# Substitutions in a minibinder against a GNAT family N-acetyltransferase

The target is a GNAT family N-acetyltransferase from Bacteroidaceae.

Target sequence: MTEEALRTIDTLIIAFAANKPIGFMCIQDQKIEALFLAPGHIGKGIGKRLIRLAINRYKAFYIDVNEQNAQATDIYRHLGFEVFRRNETDSQGNPFPILHMQLKLHKGGR

Starting binder sequence: MTKEEILDRRMDEAVARLVREFGIARLHESETYGEAAERLIAEFSHLSIAELAERITTRFRAIGVVGGLSVRSSEEGIDPDADITFREQPLN

Predicted starting complex, target first:
């Protein structure tokens, strides 16, 4: 178990369709640590709503993403995140680059 | 061992099986990440999402899997017209 695996999550947000959980988001220290949505719900704006809630209520201005995950990276860029740092390896030293993204506040949308 | 320690060991073992099946590189892809998370949720279905989310997240982070979204080409599951609500739960 690495040091990173031992860090706790500050906030959990659970998305429900009616009474059934369909996804969650985990936030620690202003960083979105995970976002999972059941397959049929990605394209309905639910992820955007979760991310905007995280930004507005929890100041979740940061996210890390595997460089190989172009789909997630594209979604985050569409939502206003931009890369500000890149590590050549992940936190375990494996050759999997990590993109560190931050919300480009604002004024946003211009 | 405490109940929490037993659960954590079982979760570690389940994640190790997913890594052997998919490989870390494939787990970076949002579709595979989503399938892996769904399998963990199903295997530990006696636990609430609150009990699972942190455990899943920290373990994927520990193996370098970050920022994943569940992305699939087919729609299965819950009524797409159901009202969507969010529950916020500080875990501090």

All structures and binding outcomes described here were predicted by a computational model, not measured.

## Alanine 25 to methionine, glutamate 76 to leucine, leucine 91 to valine

In the starting binder, the first parent, Ala25 rested on target Phe96 and Glu76 grazed target Gly40. Leu91 packed against target Ile9 and Leu12 and formed a backbone hydrogen bond with Asp10.

Predicted binding was greatly reduced. Met25 still met Phe96 and Leu76 found no steady partner. Val91 kept the packing but lost the backbone bond, which may have loosened the binder's tail.

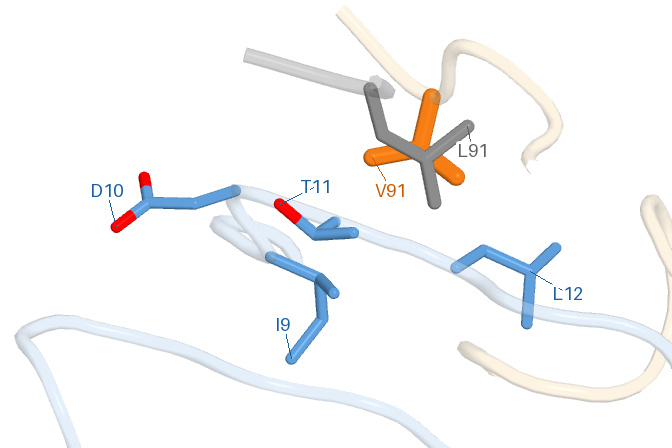
Leucine 91 to valine near Ile9, Asp10 and Leu12, with the old side chain gray, the new one orange and target residues blue. These views use one predicted model apiece and draw its polar contacts as dashes; a bond that most other predictions lack is treated as absent in the text.

## Arginine 61 to glutamine, phenylalanine 86 to asparagine, leucine 91 to tyrosine

Besides changing Leu91, this variant replaced Arg61, which formed a salt bridge with target Glu33, and Phe86, which lay among target Ala15, Ile46, Arg49, Leu50 and Leu53.

It was predicted to bind far worse and could not be placed reliably. Glutamine lacks the charge for a salt bridge, and asparagine is small and polar for a largely hydrophobic pocket, so either could have contributed.

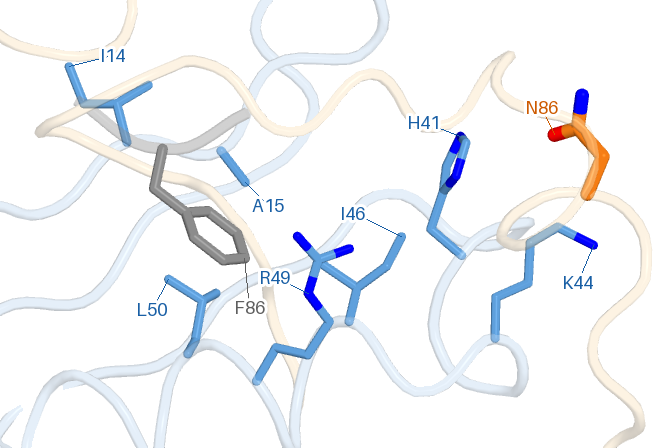
Phenylalanine 86 to asparagine, overlaid on the parent's pose, near target Ala15, Ile46 and Leu50.

## Glycine 67 to alanine, serine 70 to valine

In a binder loop, Gly67 made backbone hydrogen bonds to target Asp64 and Tyr76. Ser70 touched target Phe36 and hydrogen-bonded to the Leu37 backbone.

Predicted binding was reduced. Ala67 lay against target Glu33 and Ala34 instead, and Val70, lacking a hydroxyl, kept only Phe36. The added packing apparently did not repay the lost hydrogen bonds.

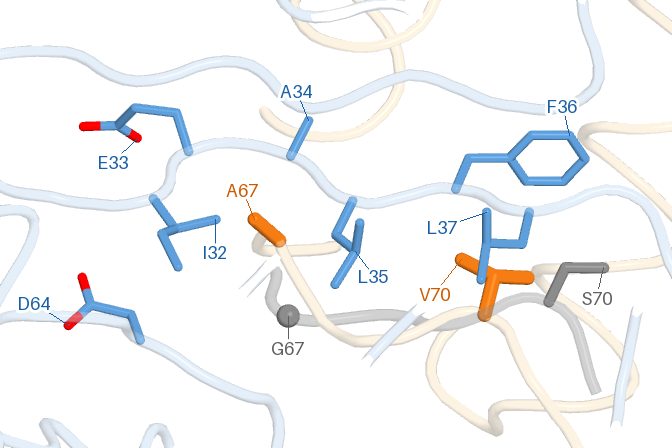
Glycine 67 to alanine and serine 70 to valine, near target Ala34, Phe36 and Asp64.

## Aspartate 12 to methionine, alanine 50 to threonine

Both binder residues were peripheral: Asp12 brushed target Met1, and Ala50 brushed target Leu12 and Ile14.

The variant was predicted to bind much worse, with no dependable pose. Such light contacts do not explain the loss.

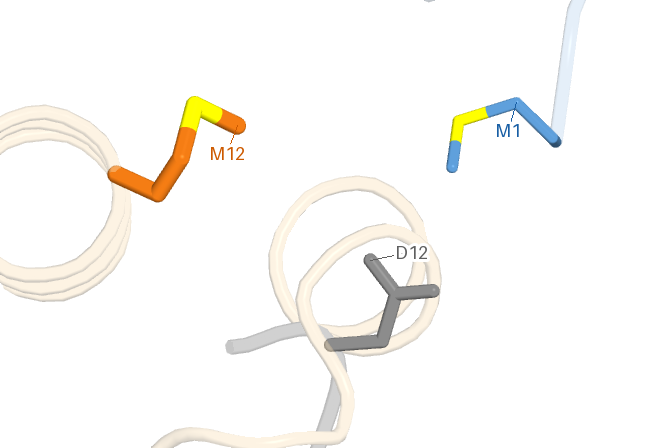
Aspartate 12 to methionine, overlaid on the parent's pose, near target Met1.

## Glutamate 54 to tyrosine, arginine 59 to histidine, glycine 64 to alanine

Binder Glu54 leaned on target Ile9, Arg59 grazed target Met1, and the Gly64 backbone hydrogen-bonded to target Asn66.

Predicted binding was sharply reduced, and the binder's position became uncertain. Gly64 directly follows a helix, where glycine often adopts angles that strain alanine, but the cause was not isolated.

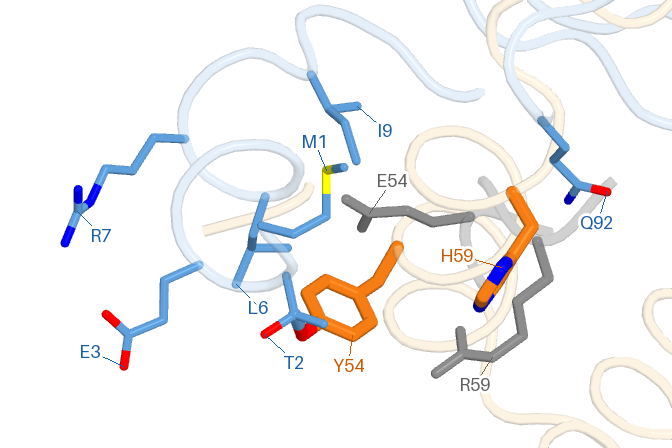
Glutamate 54 to tyrosine and arginine 59 to histidine, near target Met1 and Ile9.

## Glutamate 76 to tyrosine, alanine 82 to leucine, aspartate 83 to serine

Binder Glu76 had little contact, whereas Ala82 touched target Ala17 and Asp83 paired its backbone with target Ala18.

This variant was predicted to bind far worse. Tyr76 had no steady contact and Leu82 still touched Ala17, but Ser83 lost the backbone pairing, suggesting that the entry to the binder's strand had frayed.

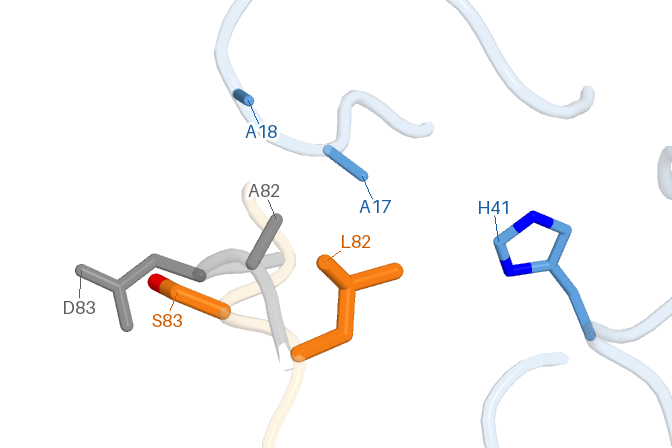
Alanine 82 to leucine and aspartate 83 to serine, near target Ala17 and Ala18.

## Threonine 57 to valine, glycine 67 to alanine, isoleucine 78 to aspartate

Binder Thr57 sat in a helix against target Cys26, Glu33 and Ala34. Gly67 bonded to target Asp64 and Tyr76, and Ile78 touched target Ala17 and Ile22.

Predicted binding was essentially unchanged, and the parent was retained. Val57 kept Cys26 and Ala34, Ala67 traded its hydrogen bonds for contact with target Ile63, and Asp78 formed a salt bridge with target Lys48. Gains and losses may have cancelled.

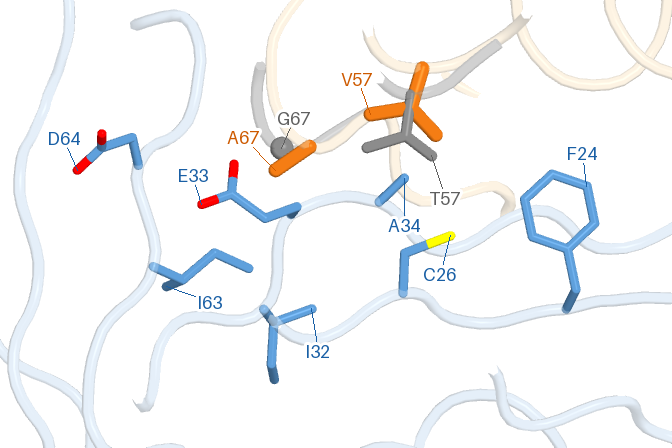
Glycine 67 to alanine and threonine 57 to valine, near target Cys26, Ala34 and Ile63.

## Histidine 28 to asparagine, alanine 37 to valine, threonine 57 to valine

Binder His28 contacted target Asn66, Gln68, Asn69 and Phe96. Ala37 touched target Phe36, and Thr57 lay on target Cys26, Glu33 and Ala34.

Predicted binding was improved, and this variant became the parent. Asn28 kept only Asn66 and Asn69, but both valines now reached target Phe24. Fuller hydrophobic coverage of the target's sheet probably outweighed the hydrogen bonds lost at binder positions 28, 64 and 66, although no substitution was tested alone.

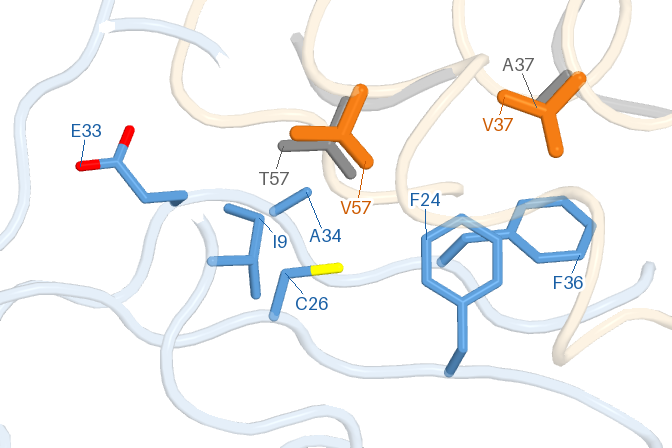
Threonine 57 to valine and alanine 37 to valine, near target Phe24, Cys26 and Phe36.

## Isoleucine 6 to glutamate, glutamate 54 to arginine, arginine 87 to phenylalanine

In the new parent, Ile6 had no steady target contact and Glu54 touched target Ile9. Arg87 paired with the target's Ile14 backbone, rested on Phe16 and hydrogen-bonded to Asn19.

The variant was predicted to bind much worse. Neither Glu6 nor Arg54 engaged the target steadily, and Phe87 kept Ile14 and Phe16 but lost Asn19. That missing bond, or a charge disturbing the binder's first helix, could have contributed.

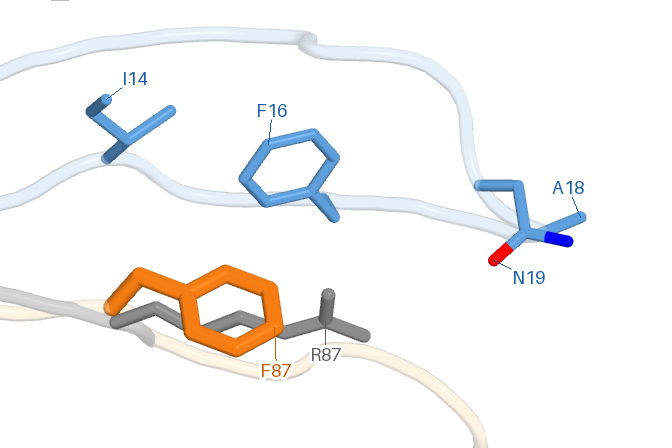
Arginine 87 to phenylalanine, near target Ile14, Phe16 and Asn19.

## Threonine 58 to arginine, isoleucine 78 to phenylalanine, arginine 87 to phenylalanine

Binder Thr58 had no steady target partner, Ile78 now lay against target Gly43 and Lys44, and Arg87 contacted target Ile14, Phe16 and Asn19.

Predicted binding was reduced. Arg58 remained unengaged, Phe78 touched target Gly40 and Lys44, and Phe87 again lost Asn19. The repetition suggests that position 87 benefits from a hydrogen-bonding side chain.

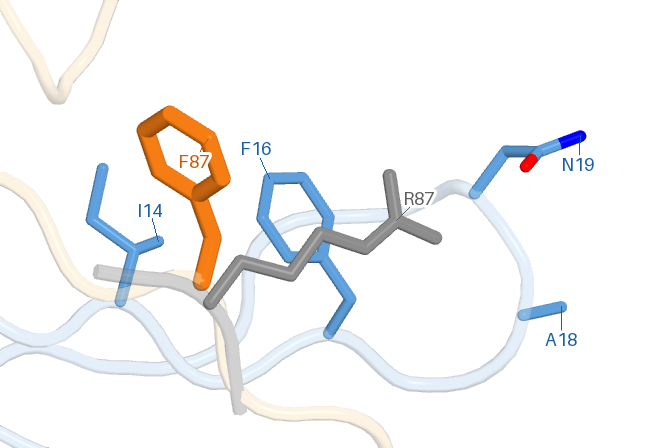
Arginine 87 to phenylalanine beside target Phe16 and Asn19.

## Glycine 34 to arginine, valine 37 to alanine, glutamine 89 to glutamate

Binder Gly34 grazed target Phe36, while Val37 covered both Phe24 and Phe36. Gln89 packed on target Leu12 and Ile14 and paired with the Leu12 backbone.

Predicted binding was greatly reduced. Glu89 preserved those contacts, but neither Arg34 nor Ala37 held the target steadily. The bulky arginine may have pushed its helix away from the aromatic patch.

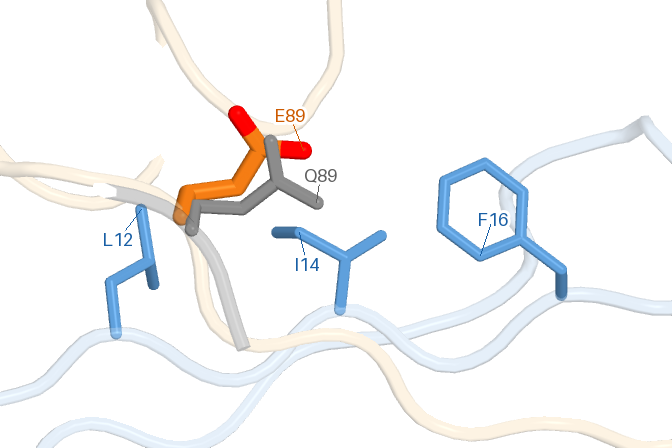
Glutamine 89 to glutamate, near target Leu12, Ile14 and Phe16.

## Valine 37 to alanine, threonine 58 to arginine, glutamine 89 to glutamate

The same changes at binder Val37 and Gln89 were now combined with one at the unengaged Thr58.

This variant was predicted to bind worse than the parent, though by a smaller margin than the previous one. Ala37 touched target Phe36 but missed Phe24, Glu89 kept its contacts, and Arg58 made no steady ones. Alanine seemed too short to span both rings.

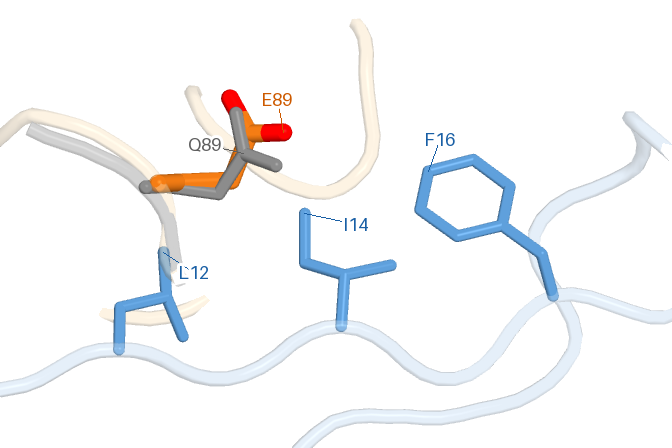
Glutamine 89 to glutamate beside target Leu12 and Ile14.

## Glutamate 38 to aspartate, alanine 53 to lysine, arginine 61 to glutamate

Binder Glu38 lay on target Phe36 and Pro39, and Ala53 on target Leu12 and Phe24. Arg61 bonded to target Gln28 and Glu33.

Predicted binding was severely reduced, with no reliable placement. Lys53 would crowd a hydrophobic site with a long, charged chain, and Glu61 would be expected to repel Glu33.

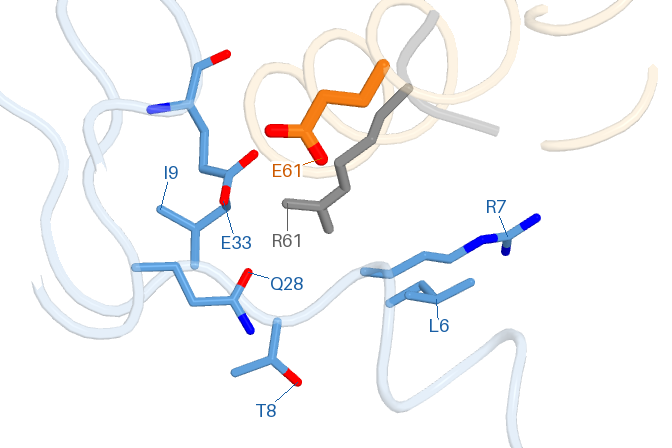
Arginine 61 to glutamate, overlaid on the parent's pose, near target Gln28 and Glu33.

## Arginine 61 to leucine, isoleucine 63 to threonine, valine 71 to threonine

Binder Arg61 held target Gln28 and Glu33. Ile63 only brushed target Gln92 and Asn94, and Val71 lightly touched target Ile42, Gln71 and Ile75.

The variant was predicted to bind far worse and had no well-defined pose. Every replacement of Arg61 had ended this way, implicating its salt bridge, although other substitutions were always present.

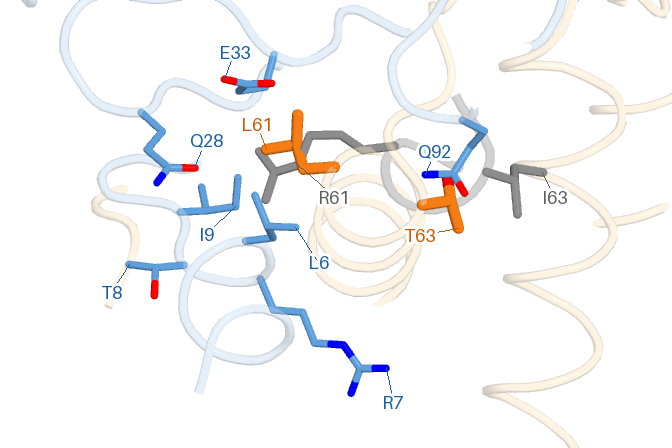
Arginine 61 to leucine and isoleucine 63 to threonine, overlaid on the parent's pose, near target Glu33 and Gln92.

## Glutamate 54 to arginine, threonine 58 to arginine

Binder Glu54 touched target Ile9, while Thr58, one helical turn away, had no steady target contact.

Predicted binding was improved, and the variant became the parent. Arg54 hydrogen-bonded to the target's Ile9 backbone and packed against Ile9 and Leu12, where binder Leu91 lost its packing. Arg58 only grazed target Thr8 and Ile9. Arginine's long stem and hydrogen-bonding tip probably suited this edge. Each substitution had appeared earlier in variants predicted to bind worse, so those losses may have come from the accompanying changes, or the arginines may help only together.

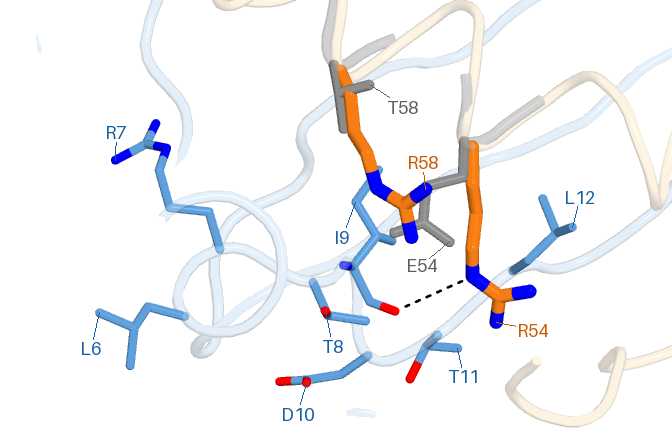
Glutamate 54 to arginine and threonine 58 to arginine, near target Thr8, Ile9 and Leu12.

## Serine 30 to tyrosine, valine 57 to isoleucine

Binder Ser30 hydrogen-bonded to target Asn69, and Val57 packed against target Phe24, Cys26 and Ala34.

Predicted binding was greatly reduced. Tyr30 rested on target Asn69 and Gln71 without the hydrogen bond, while Ile57 kept the same partners. Binder Asn28, Arg54 and Gly68 also lost hydrogen bonds, suggesting that the added bulk had shifted the binder.

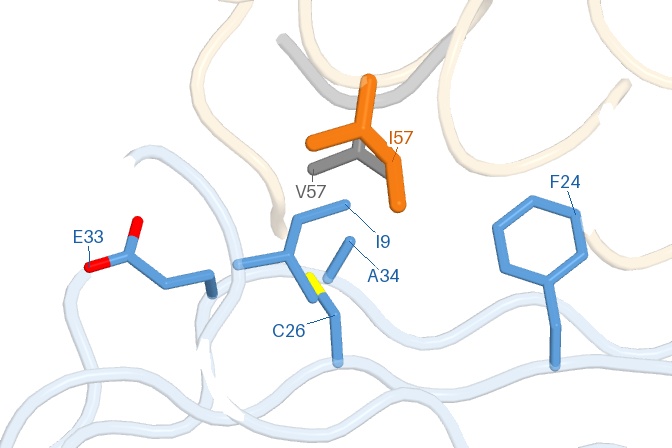
Valine 57 to isoleucine, near target Phe24, Cys26 and Ala34.

## The resulting design

The best design carried Asn28, Val37, Arg54, Val57 and Arg58. It was predicted to bind far better than the starting binder, with a confidently modelled interface.

Final binder sequence: MTKEEILDRRMDEAVARLVREFGIARLNESETYGEAVERLIAEFSHLSIAELARRIVRRFRAIGVVGGLSVRSSEEGIDPDADITFREQPLN

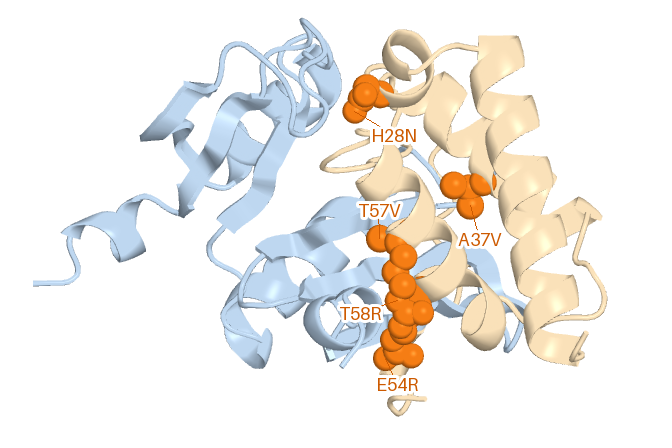
The final complex, with the target pale blue, the binder pale orange and side chains that differ from the start as orange spheres.

## What the predictions favor

Because substitutions were tested in groups, these preferences are inferences. Over target Phe24, Cys26, Ala34 and Phe36, the predictions favor compact hydrophobic side chains: valine at binder positions 37 and 57, and alanine at 53. They also favor a binder strand paired with target Leu12 through Ala18, with Phe86 filling the pocket beside Ile46, Leu50 and Leu53.

Around these patches, the favored polar contacts are binder Arg61 with target Glu33, Arg87 with Asn19, Ser30 with Asn69, Ser70 with the Leu37 backbone, and Arg54, accompanied by Arg58, with the Ile9 backbone.

The predictions argue against removing the positive charge at binder position 61, making position 86 polar, shrinking position 37, adding bulk at 30, 34 or 53, or giving up backbone hydrogen bonds at the entry to the binder's strand.